Side-chain changes in a minibinder designed against a Labedella metallo-endopeptidase

The target was an ImmA/IrrE family metallo-endopeptidase from Labedella, or possibly one domain of it.

Target sequence: MGARVDTRRQNDDRSDRSDRPGISGPTEHDHQPHDDRRDVGGGHVPVDPRDRAIHELIRRLGVRVEYRTDLPPGRLGAYLDDSRRILVRAGLSAPLERETLHHEYVHARYRDRGTGAAAERRAERECARMLIDDEAYAAAERAGLSPLGIARQLDVPLAVVAVFHREILAGRLPDPRLRHRVGQTS

Starting binder sequence: KLSQDEIAKQLIEQVTHLMSKSFSGGDYIVYLLKELIKIMGKYDFSDNKEPEEVKKAAEEYIKKHS

Co-folded model of the target and the binder:
Amino acid sequence: MGARVDTRRQNDDRSDRSDRPGISGPTEHDHQPHDDRRDVGGGHVPVDPRDRAIHELIRRLGVRVEYRTDLPPGRLGAYLDDSRRILVRAGLSAPLERETLHHEYVHARYRDRGTGAAAERRAERECARMLIDDEAYAAAERAGLSPLGIARQLDVPLAVVAVFHREILAGRLPDPRLRHRVGQTS
Amino acid sequence: KLSQDEIAKQLIEQVTHLMSKSFSGGDYIVYLLKELIKIMGKYDFSDNKEPEEVKKAAEEYIKKHS
């Protein structure tokens, strides 16, 4: 149960709006919202801004996120258009959860139903586009990072880098003009 | 500091996830899988058989897409 032990239960839709329990005020003044509630035993892991942003985007679509332990083997997430819910496998590493949220968000934006191959490729492509900043990718390539080094630096799964790279080669994303620099192999 | 079990879990997730993507240019995935297999070979996961099972699946993927 990786980053969210408390996902087992959320209890109440009859939130009485006496108050959103939001943190009022100085929490960001805490000099970092590296909030340790999901602390893994003394290490501090900074919260990635993309994680907060994707949850806000999902909420703006009117879609709810549920963390599940009962997804079929190998399935990291799902989008259920009939009930407007995104399911995410509990316990994923942070980069993998990040990708899963963005991938299912793309399905939610398009109101996808079922798992057609074209819709899946679109979700893969747009997820990679959302997660990888063009300038950051180009800088990492220029610095000579391997694909694994790029994934680590951009804090995304290696598969996201692979999709981004393929979409550049296919001409669907801007080309950083580095694909013909074969002479440098470090 | 990651334990051997955490390293195994992370490597298994990366390998499995790469193989799940719908790519038309499989040469790049094959290259990346080979790199991950090399990394997996640097560890002894003695009690845990899952990394070896995933490595075999990756080798089959590589053979099929090479």
């Amino acid at each position: 149960m990786g980053a969210r032990v408390d996902t087992r239960r959320q209890n109440d839709d009859r939130s009485d709006r006496s108050d959103r329990p939001g943190i009022s005020g100085p929490t960001e003044h805490d000099h970092q919202p590296h909030d340790d509630r999901r602390d893994v035993g003394g290490g501090h892991v900074p919260v990635d801004p993309r994680d907060r942003a994707i949850h806000e985007l999902i909420r703006r679509l009117g879609v709810r996120v549920e963390y599940r332990t009962d997804l079929p083997p190998g399935r990291l997430g799902a989008y259920l258009d009939d009930s407007r819910r995104i399911l995410v496998r509990a316990g994923l590493s942070a980069p993998l959860e990040r990708e899963t949220l963005h991938h299912e968000y793309v399905h939610a934006r398009y109101r996808d139903r079922g798992t057609g191959a074209a819709a899946e490729r679109r979700a893969e492509r747009e997820c990679a586009r959302m997660l990888i900043d063009d300038e950051a990718y180009a800088a990492a390539e220029r610095a000579g990072l391997s694909p694994l080094g790029i994934a680590r630096q951009l804090d995304v799964p290696l598969a996201v880098v692979a999709v981004f790279h393929r979409e550049i080669l296919a001409g669907r994303l801007p080309d950083p003009r580095l694909r013909h620099r074969v002479g440098q192999t470090s | 500091k990651l334990s051997q079990d955490e390293i195994a879990k992370q490597l298994i997730e990366q390998v499995t996830h790469l193989m799940s993507k719908s790519f038309s240019g499989g040469d790049y995935i094959v290259y990346l899988l080979k790199e991950l297999i090399k990394i997996m070979g640097k560890y002894d996961f003695s009690d845990n058989k899952e990394p070896e099972e995933v490595k075999k699946a990756a080798e089959e993927y590589i053979k099929k897409h090479s």

All structures and binding outcomes described here were predicted by computation, and none was measured in an experiment.

The first step applied S24D+Y28V to the starting binder, which served as the working design. Ser24, in the loop after the binder's first helix, only grazed the target's Arg166, while Tyr28, in the second helix, rested against the target's Pro147, Ala162 and His165. The pair was predicted to be very harmful and was discarded. The variant could not be placed reliably on the target, so its contacts were unknown. Valine may have been too short to cover the surface beneath the tyrosine ring, but an effect of the new charge in the loop could not be excluded.

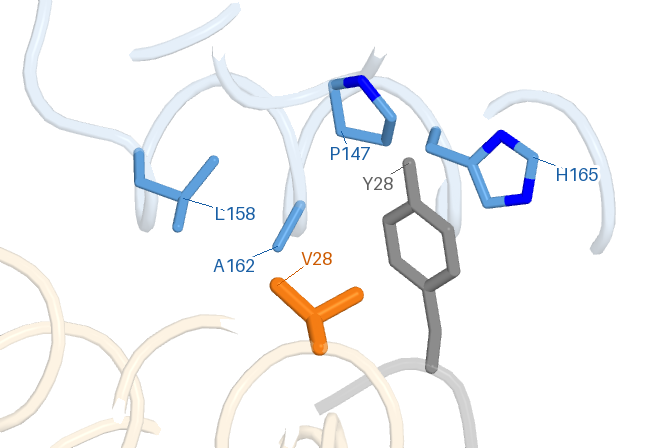
Y28V is laid onto the earlier design's pose near target Pro147, Ala162 and His165, with the old side chain in gray, the new one in orange and target residues in blue. Throughout, dashed lines are the polar contacts of just the one model drawn; some don't hold up in repeat predictions, and the text doesn't count them.

The second step was L18W+F23L. In the binder's first helix, Leu18 touched the target's Leu158 and Ala159, and in the loop, Phe23 lay against the target's Ala162, Val163 and Arg166. These mutations were predicted to be strongly harmful, leaving the working design unchanged. Again no dependable binding arrangement emerged. Both positions remained hydrophobic, which suggested a problem of shape: tryptophan may have crowded its site, or leucine may have failed to replace a broad, flat ring.

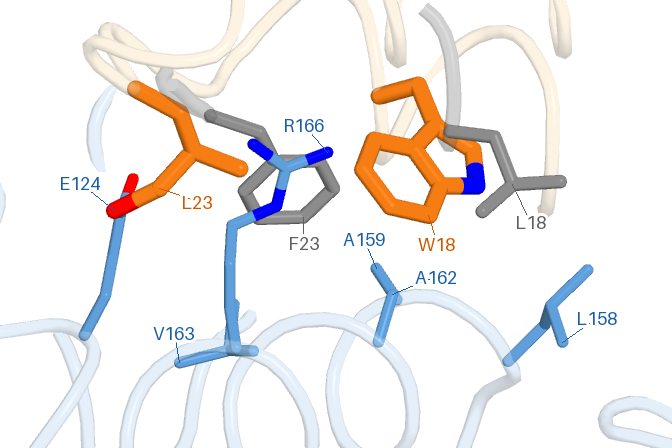
L18W and F23L are shown with target Leu158, Ala159, Ala162, Val163 and Arg166.

In the third step, Q10E replaced a glutamine in the binder's first helix that had no lasting contact with the target. The mutation was predicted to be helpful and entered the working design. The new Glu10 formed a salt bridge with the target's Arg152. Glutamate is nearly the same size as glutamine but carries a negative charge, so the gain probably came from pairing with the positive arginine without adding bulk.

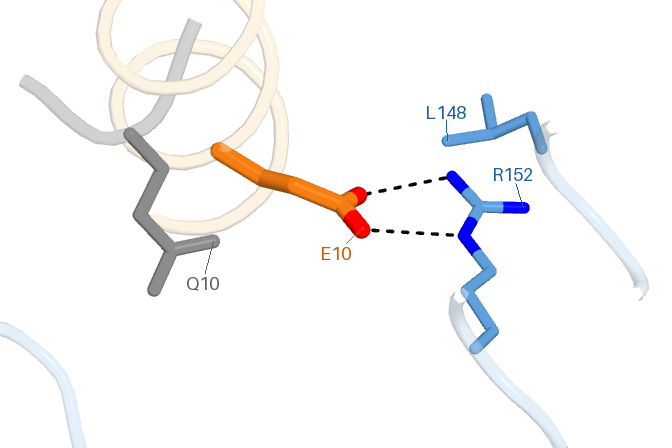
Q10E is shown with target Leu148 and Arg152.

The fourth step combined H17F+L32K. The binder's His17, in the first helix, touched the target's Leu96, Glu99, Pro157 and Ala159 and was hydrogen-bonded to Glu99. Its Leu32, in the second helix, met the target's Pro147 and Leu158. The combination was predicted to be severely harmful and was not kept. No trustworthy model of the complex was obtained. Phenylalanine cannot supply histidine's hydrogen bond, and lysine would bring a charge to a nonpolar patch, so either mutation could have been responsible.

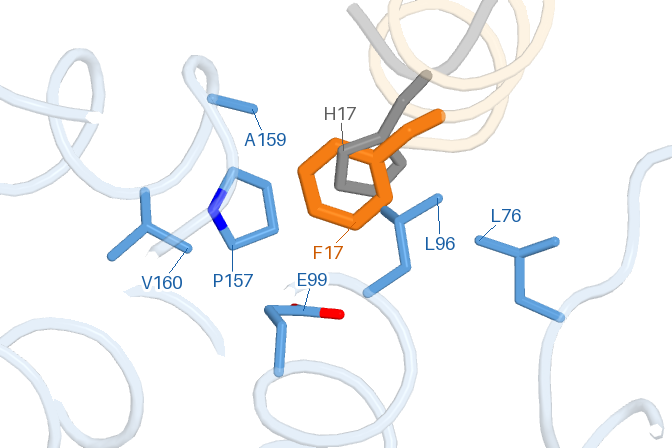
H17F is shown with target Leu96, Glu99, Pro157 and Ala159.

The fifth step, E50R, reversed the charge of a residue in the binder's third helix that made no consistent contact with the target. It was predicted to be harmless, though it offered no advantage, and the working design retained Glu50. The binder shifted on the target, but Arg50 found no steady partner either. The position presumably lay too far from the interface for its charge to matter much.

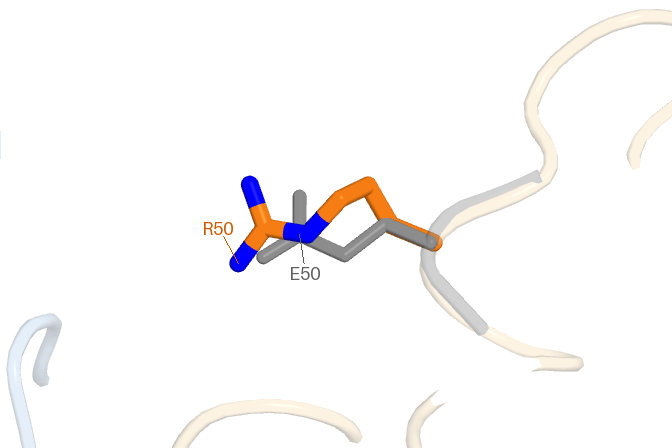
E50R is shown with the old binder laid onto the new pose and no target residue near enough to be drawn.

The sixth step introduced E13A in the first helix, where the binder's Glu13 was hydrogen-bonded to the target's Ser93 and leaned against its Leu96. This single mutation was predicted to be very harmful and was dropped. Ala13 kept no regular contact with the target. Glutamate had apparently served two purposes, its carboxylate accepting a hydrogen bond and its carbon stem covering the leucine, and a methyl group was too small for either.

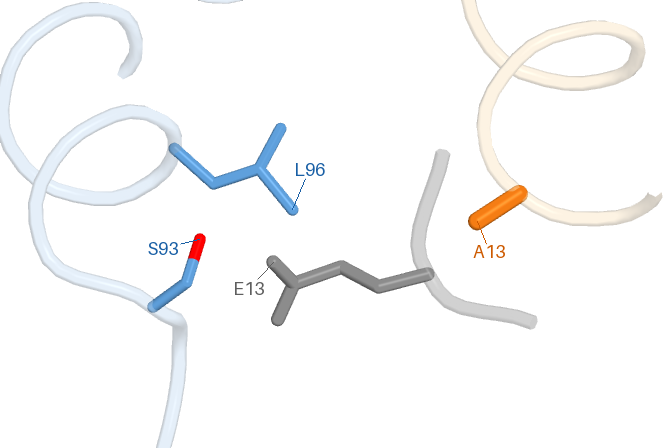
E13A is shown with target Ser93 and Leu96.

The seventh step made the mutation L32Q, at the binder leucine that sat against the target's Pro147 and Leu158. The change was predicted to be highly harmful, and leucine stayed. Gln32 still reached Leu158 and also touched the target's Ala162, but it no longer met Pro147. A polar amide among these nonpolar residues would give up hydrogen bonds to water with little in return, which may have accounted for the loss.

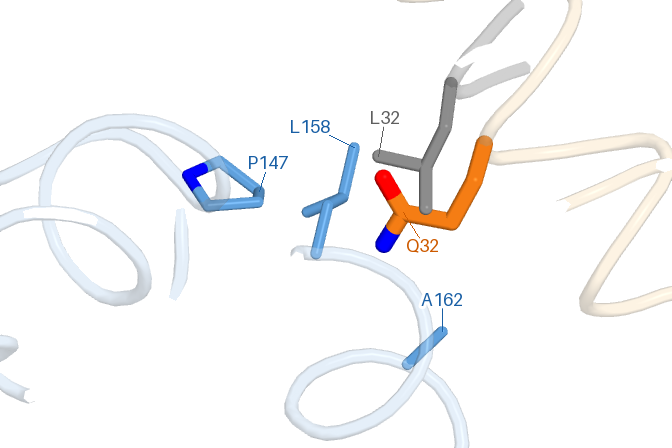
L32Q is shown with target Pro147, Leu158 and Ala162.

The eighth step, Y28F+L36V, altered two residues in the binder's second helix. In the working design, Tyr28 lay against the target's Ala162 and His165, and Leu36 against its Leu158. The pair was predicted to be harmful, though less so than the earlier losses, and was set aside. Phe28 preserved the contacts of the tyrosine, whereas Val36 only just reached Leu158. Shortening residue 36 was therefore a plausible cause, although a role for the missing tyrosine hydroxyl remained possible.

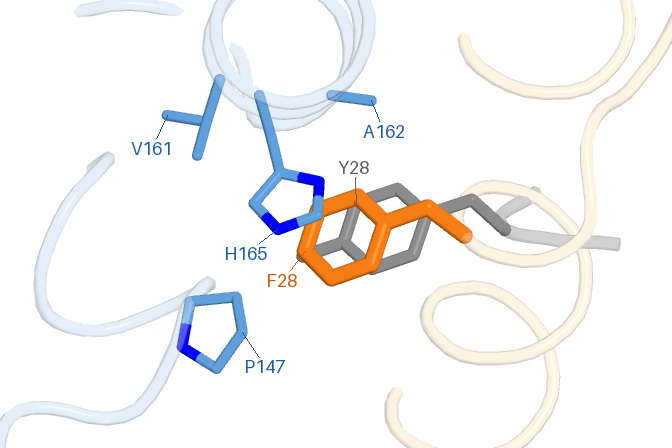
Y28F is shown with target Pro147, Val161, Ala162 and His165.

The ninth step was L32M, which put an unbranched hydrophobic chain in place of the binder leucine touching the target's Pro147 and Leu158. It was predicted to be strongly harmful and was not carried forward. Met32 kept those contacts and added the target's Ala162, while elsewhere the binder's Lys21 stopped resting against the target's Glu124. These contacts did not readily explain so large a loss. Since a nonpolar replacement fared badly, as the polar one had, the site may have depended on leucine's compact, branched shape as well as its hydrophobicity.

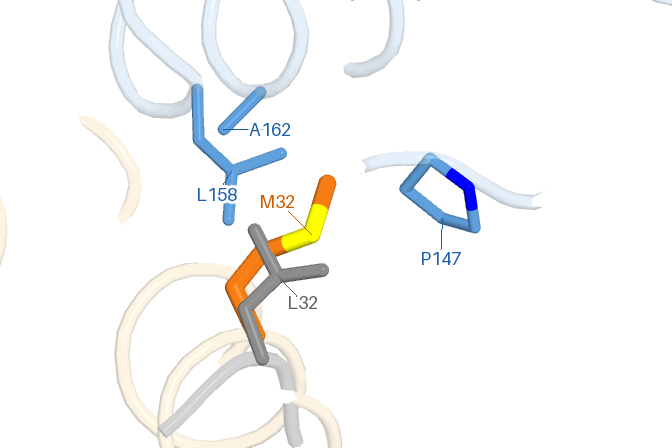
L32M is shown with target Pro147, Leu158 and Ala162.

The tenth step joined E13L+L32Y, replacing the binder glutamate that engaged the target's Ser93 and Leu96 and the binder leucine that met its Pro147 and Leu158. Together they were predicted to be very harmful, and neither was retained. Leu13 touched Leu96 but could not hydrogen-bond to Ser93. Tyr32 kept the leucine's contacts, reached the target's Ala162 and formed a hydrogen bond with its His165. However, the binder moved, separating its Leu18 from the target's Leu158 and its Tyr28 from His165. The larger ring may have gained contacts at its neighbors' expense, but its effect could not be distinguished from the loss of Glu13.

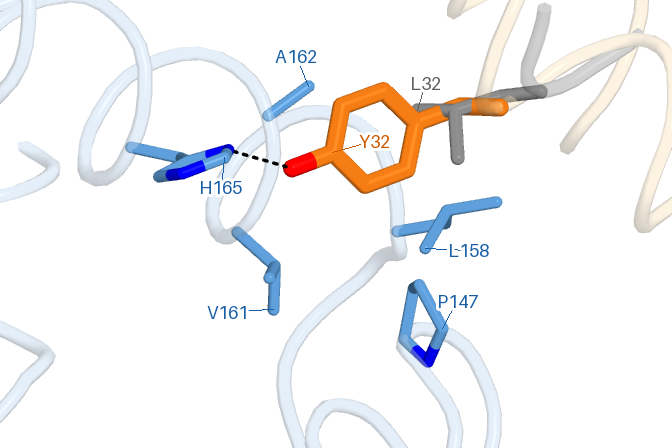
L32Y is shown with target Pro147, Leu158, Ala162 and His165.

The eleventh step was S20T+S22N. The binder's Ser20, near the end of the first helix, had no stable contact with the target, while Ser22, in the loop, was hydrogen-bonded to the target's Glu124 through both its backbone and its side chain. The pair was predicted to be helpful, and both mutations passed into the working design. Thr20 likewise had no steady partner, Asn22 kept only the backbone bond, and the binder settled in a different position. The contacts did not account for the gain. A change in the preferred shape of the helix end and loop was one possibility, and neither mutation could be credited alone.

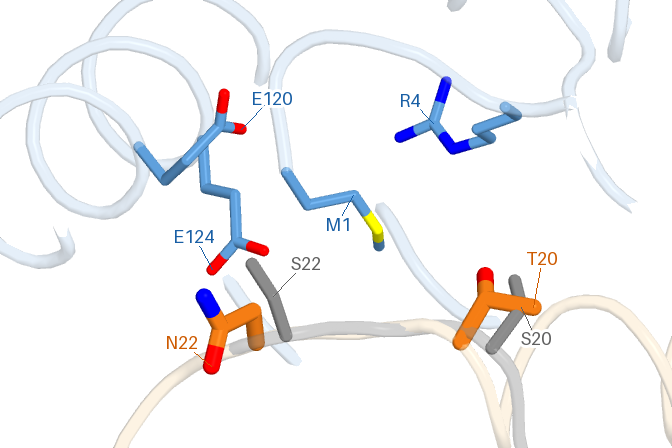
S22N and S20T are shown with target Met1, Arg4, Glu120 and Glu124.

The twelfth step introduced K9L+L32H. Lys9, in the binder's first helix, made no persistent contact, and Leu32 by then lay against the target's Pro147, Leu158 and Ala162. The mutations were predicted to be severely harmful and were abandoned. Leu9 did not engage the target, and His32 kept Pro147 and Ala162 but lost Leu158. As the binder shifted, its Glu10 lay closer against the target's Arg152, but its His17 parted from the target's Ala159, and its Phe23 from Val163 and Arg166. Given the earlier results at position 32, the flat, polar histidine was the likelier cause, although it was not tested alone.

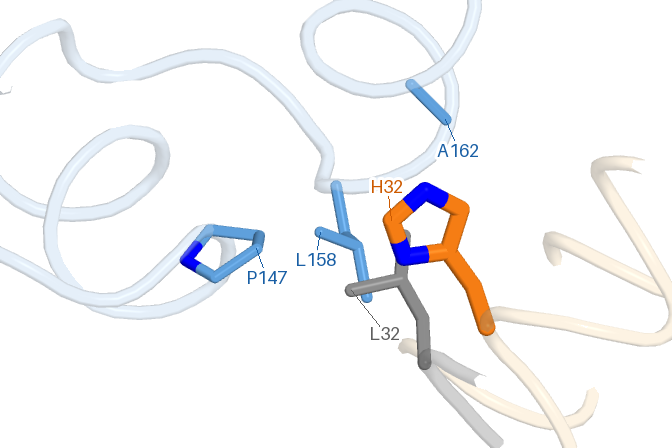
L32H is shown with target Pro147, Leu158 and Ala162.

The thirteenth step, E13D+Q14S, shortened adjacent residues in the binder's first helix. Glu13 was hydrogen-bonded to the target's Ser93 and touched Leu96, while Gln14 lay against the target's Leu158 and was hydrogen-bonded to its backbone. This pairing was predicted to be highly harmful, so the working design stood. Asp13 and Ser14 still touched their respective leucines, but both hydrogen bonds were gone. The binder moved, gaining contact between its Glu10 and the target's Arg152 and between its Phe23 and the target's Ala162, while its Leu32 lost the target's Leu158. The shorter side chains probably could not reach their polar partners, even though aspartate preserved the charge.

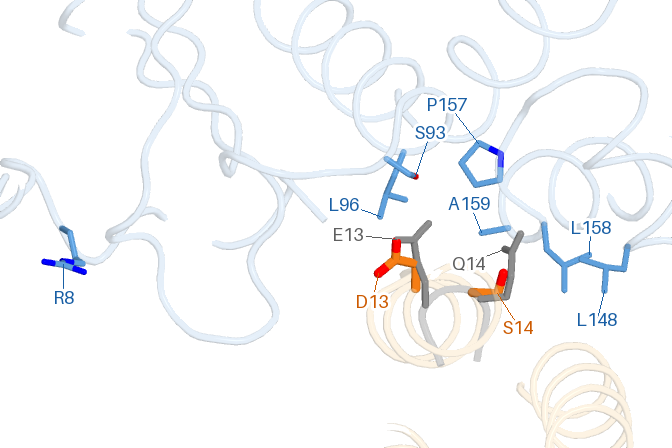
Q14S and E13D are shown with target Ser93, Leu96, Pro157 and Leu158.

The fourteenth step was K9Q+Q14N, involving the binder's Lys9, which had no regular partner, and its Gln14, which touched the target's Leu158 and bonded to that residue's backbone. The two were predicted to be helpful and were adopted into the working design. Gln9 brushed the target's loop at Gly91, Leu92 and Ser93, and Asn14 preserved both the contact and the hydrogen bond with Leu158. The binder repositioned, bringing its Phe23 against the target's Ala162 and its Tyr28 against the target's Arg166. Unlike serine, asparagine retained an amide, and its shorter stem may have allowed a closer fit. The mutation at position 9 could equally have contributed.

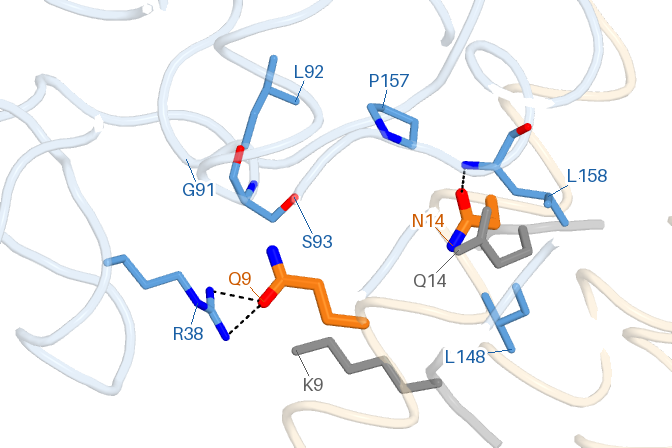
Q14N and K9Q are shown with target Gly91, Leu92, Ser93 and Leu158.

The fifteenth step, G25S, added a side chain to a loop residue of the binder that had no sustained contact with the target. It was predicted to be harmful, and glycine was kept. Ser25 made only glancing contact with the target's Arg166, while the binder shifted and its Tyr28 lost contact with that arginine. Glycine permits backbone angles that are unfavorable for other residues, so serine may have distorted the turn leading into the second helix.

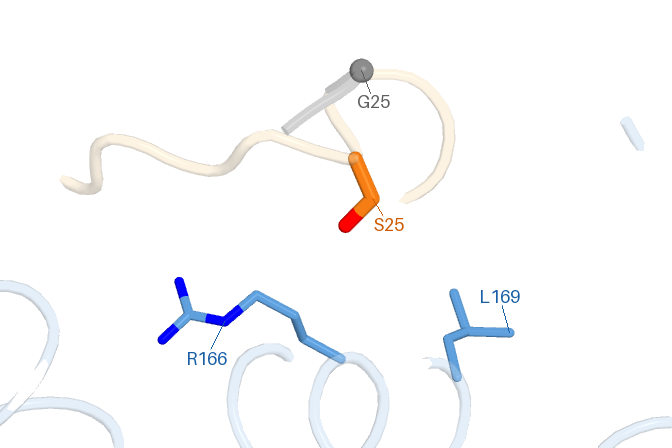
G25S is shown near target Arg166 and Leu169, with the old binder laid onto the new pose.

The best design overall was thus the one from the fourteenth step, carrying K9Q+Q10E+Q14N+S20T+S22N. It was predicted to be a large improvement on the starting binder, and its interface was modelled with confidence.

Final binder sequence: KLSQDEIAQELIENVTHLMTKNFSGGDYIVYLLKELIKIMGKYDFSDNKEPEEVKKAAEEYIKKHS

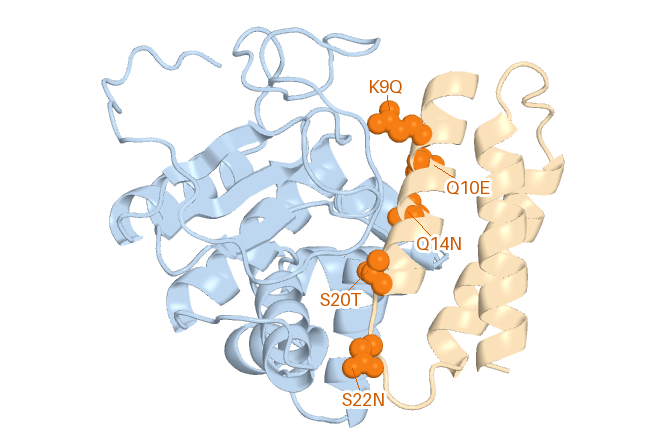
The whole final complex is shown with the target in pale blue, the binder in pale orange and the side chains that differ from the start as orange spheres.

Taken together, the predictions favored a binder that covered the target's nonpolar surface around Pro147, Leu158, Ala159 and Ala162 with closely fitting side chains. The binder's Leu18, Leu32 and Leu36 surrounded the target's Leu158, while its Phe23 and Tyr28 laid aromatic rings along the target helix from Ala162 to Arg166. The evidence was firmest for leucine at position 32, where every variant fared much worse, including those with glutamine or methionine as the only change. Positions 18, 23, 28 and 36 were altered only in pairs, so their individual requirements were less certain.

Around this patch, the predictions favored polar groups with the right charge and reach. On the binder, these were glutamate at position 10 for the target's Arg152, a full-length glutamate at 13 for its Ser93 and Leu96, and an amide at 14 for the backbone of its Leu158. The binder's His17 and Lys21 also served the target's Glu99, through a hydrogen bond and a salt bridge respectively, although neither was tested alone. The predictions argued against shortening side chains until they lost their hydrogen bonds, putting polar or bulkier residues in place of the binder's Leu32, and replacing the glycine at position 25 of its loop.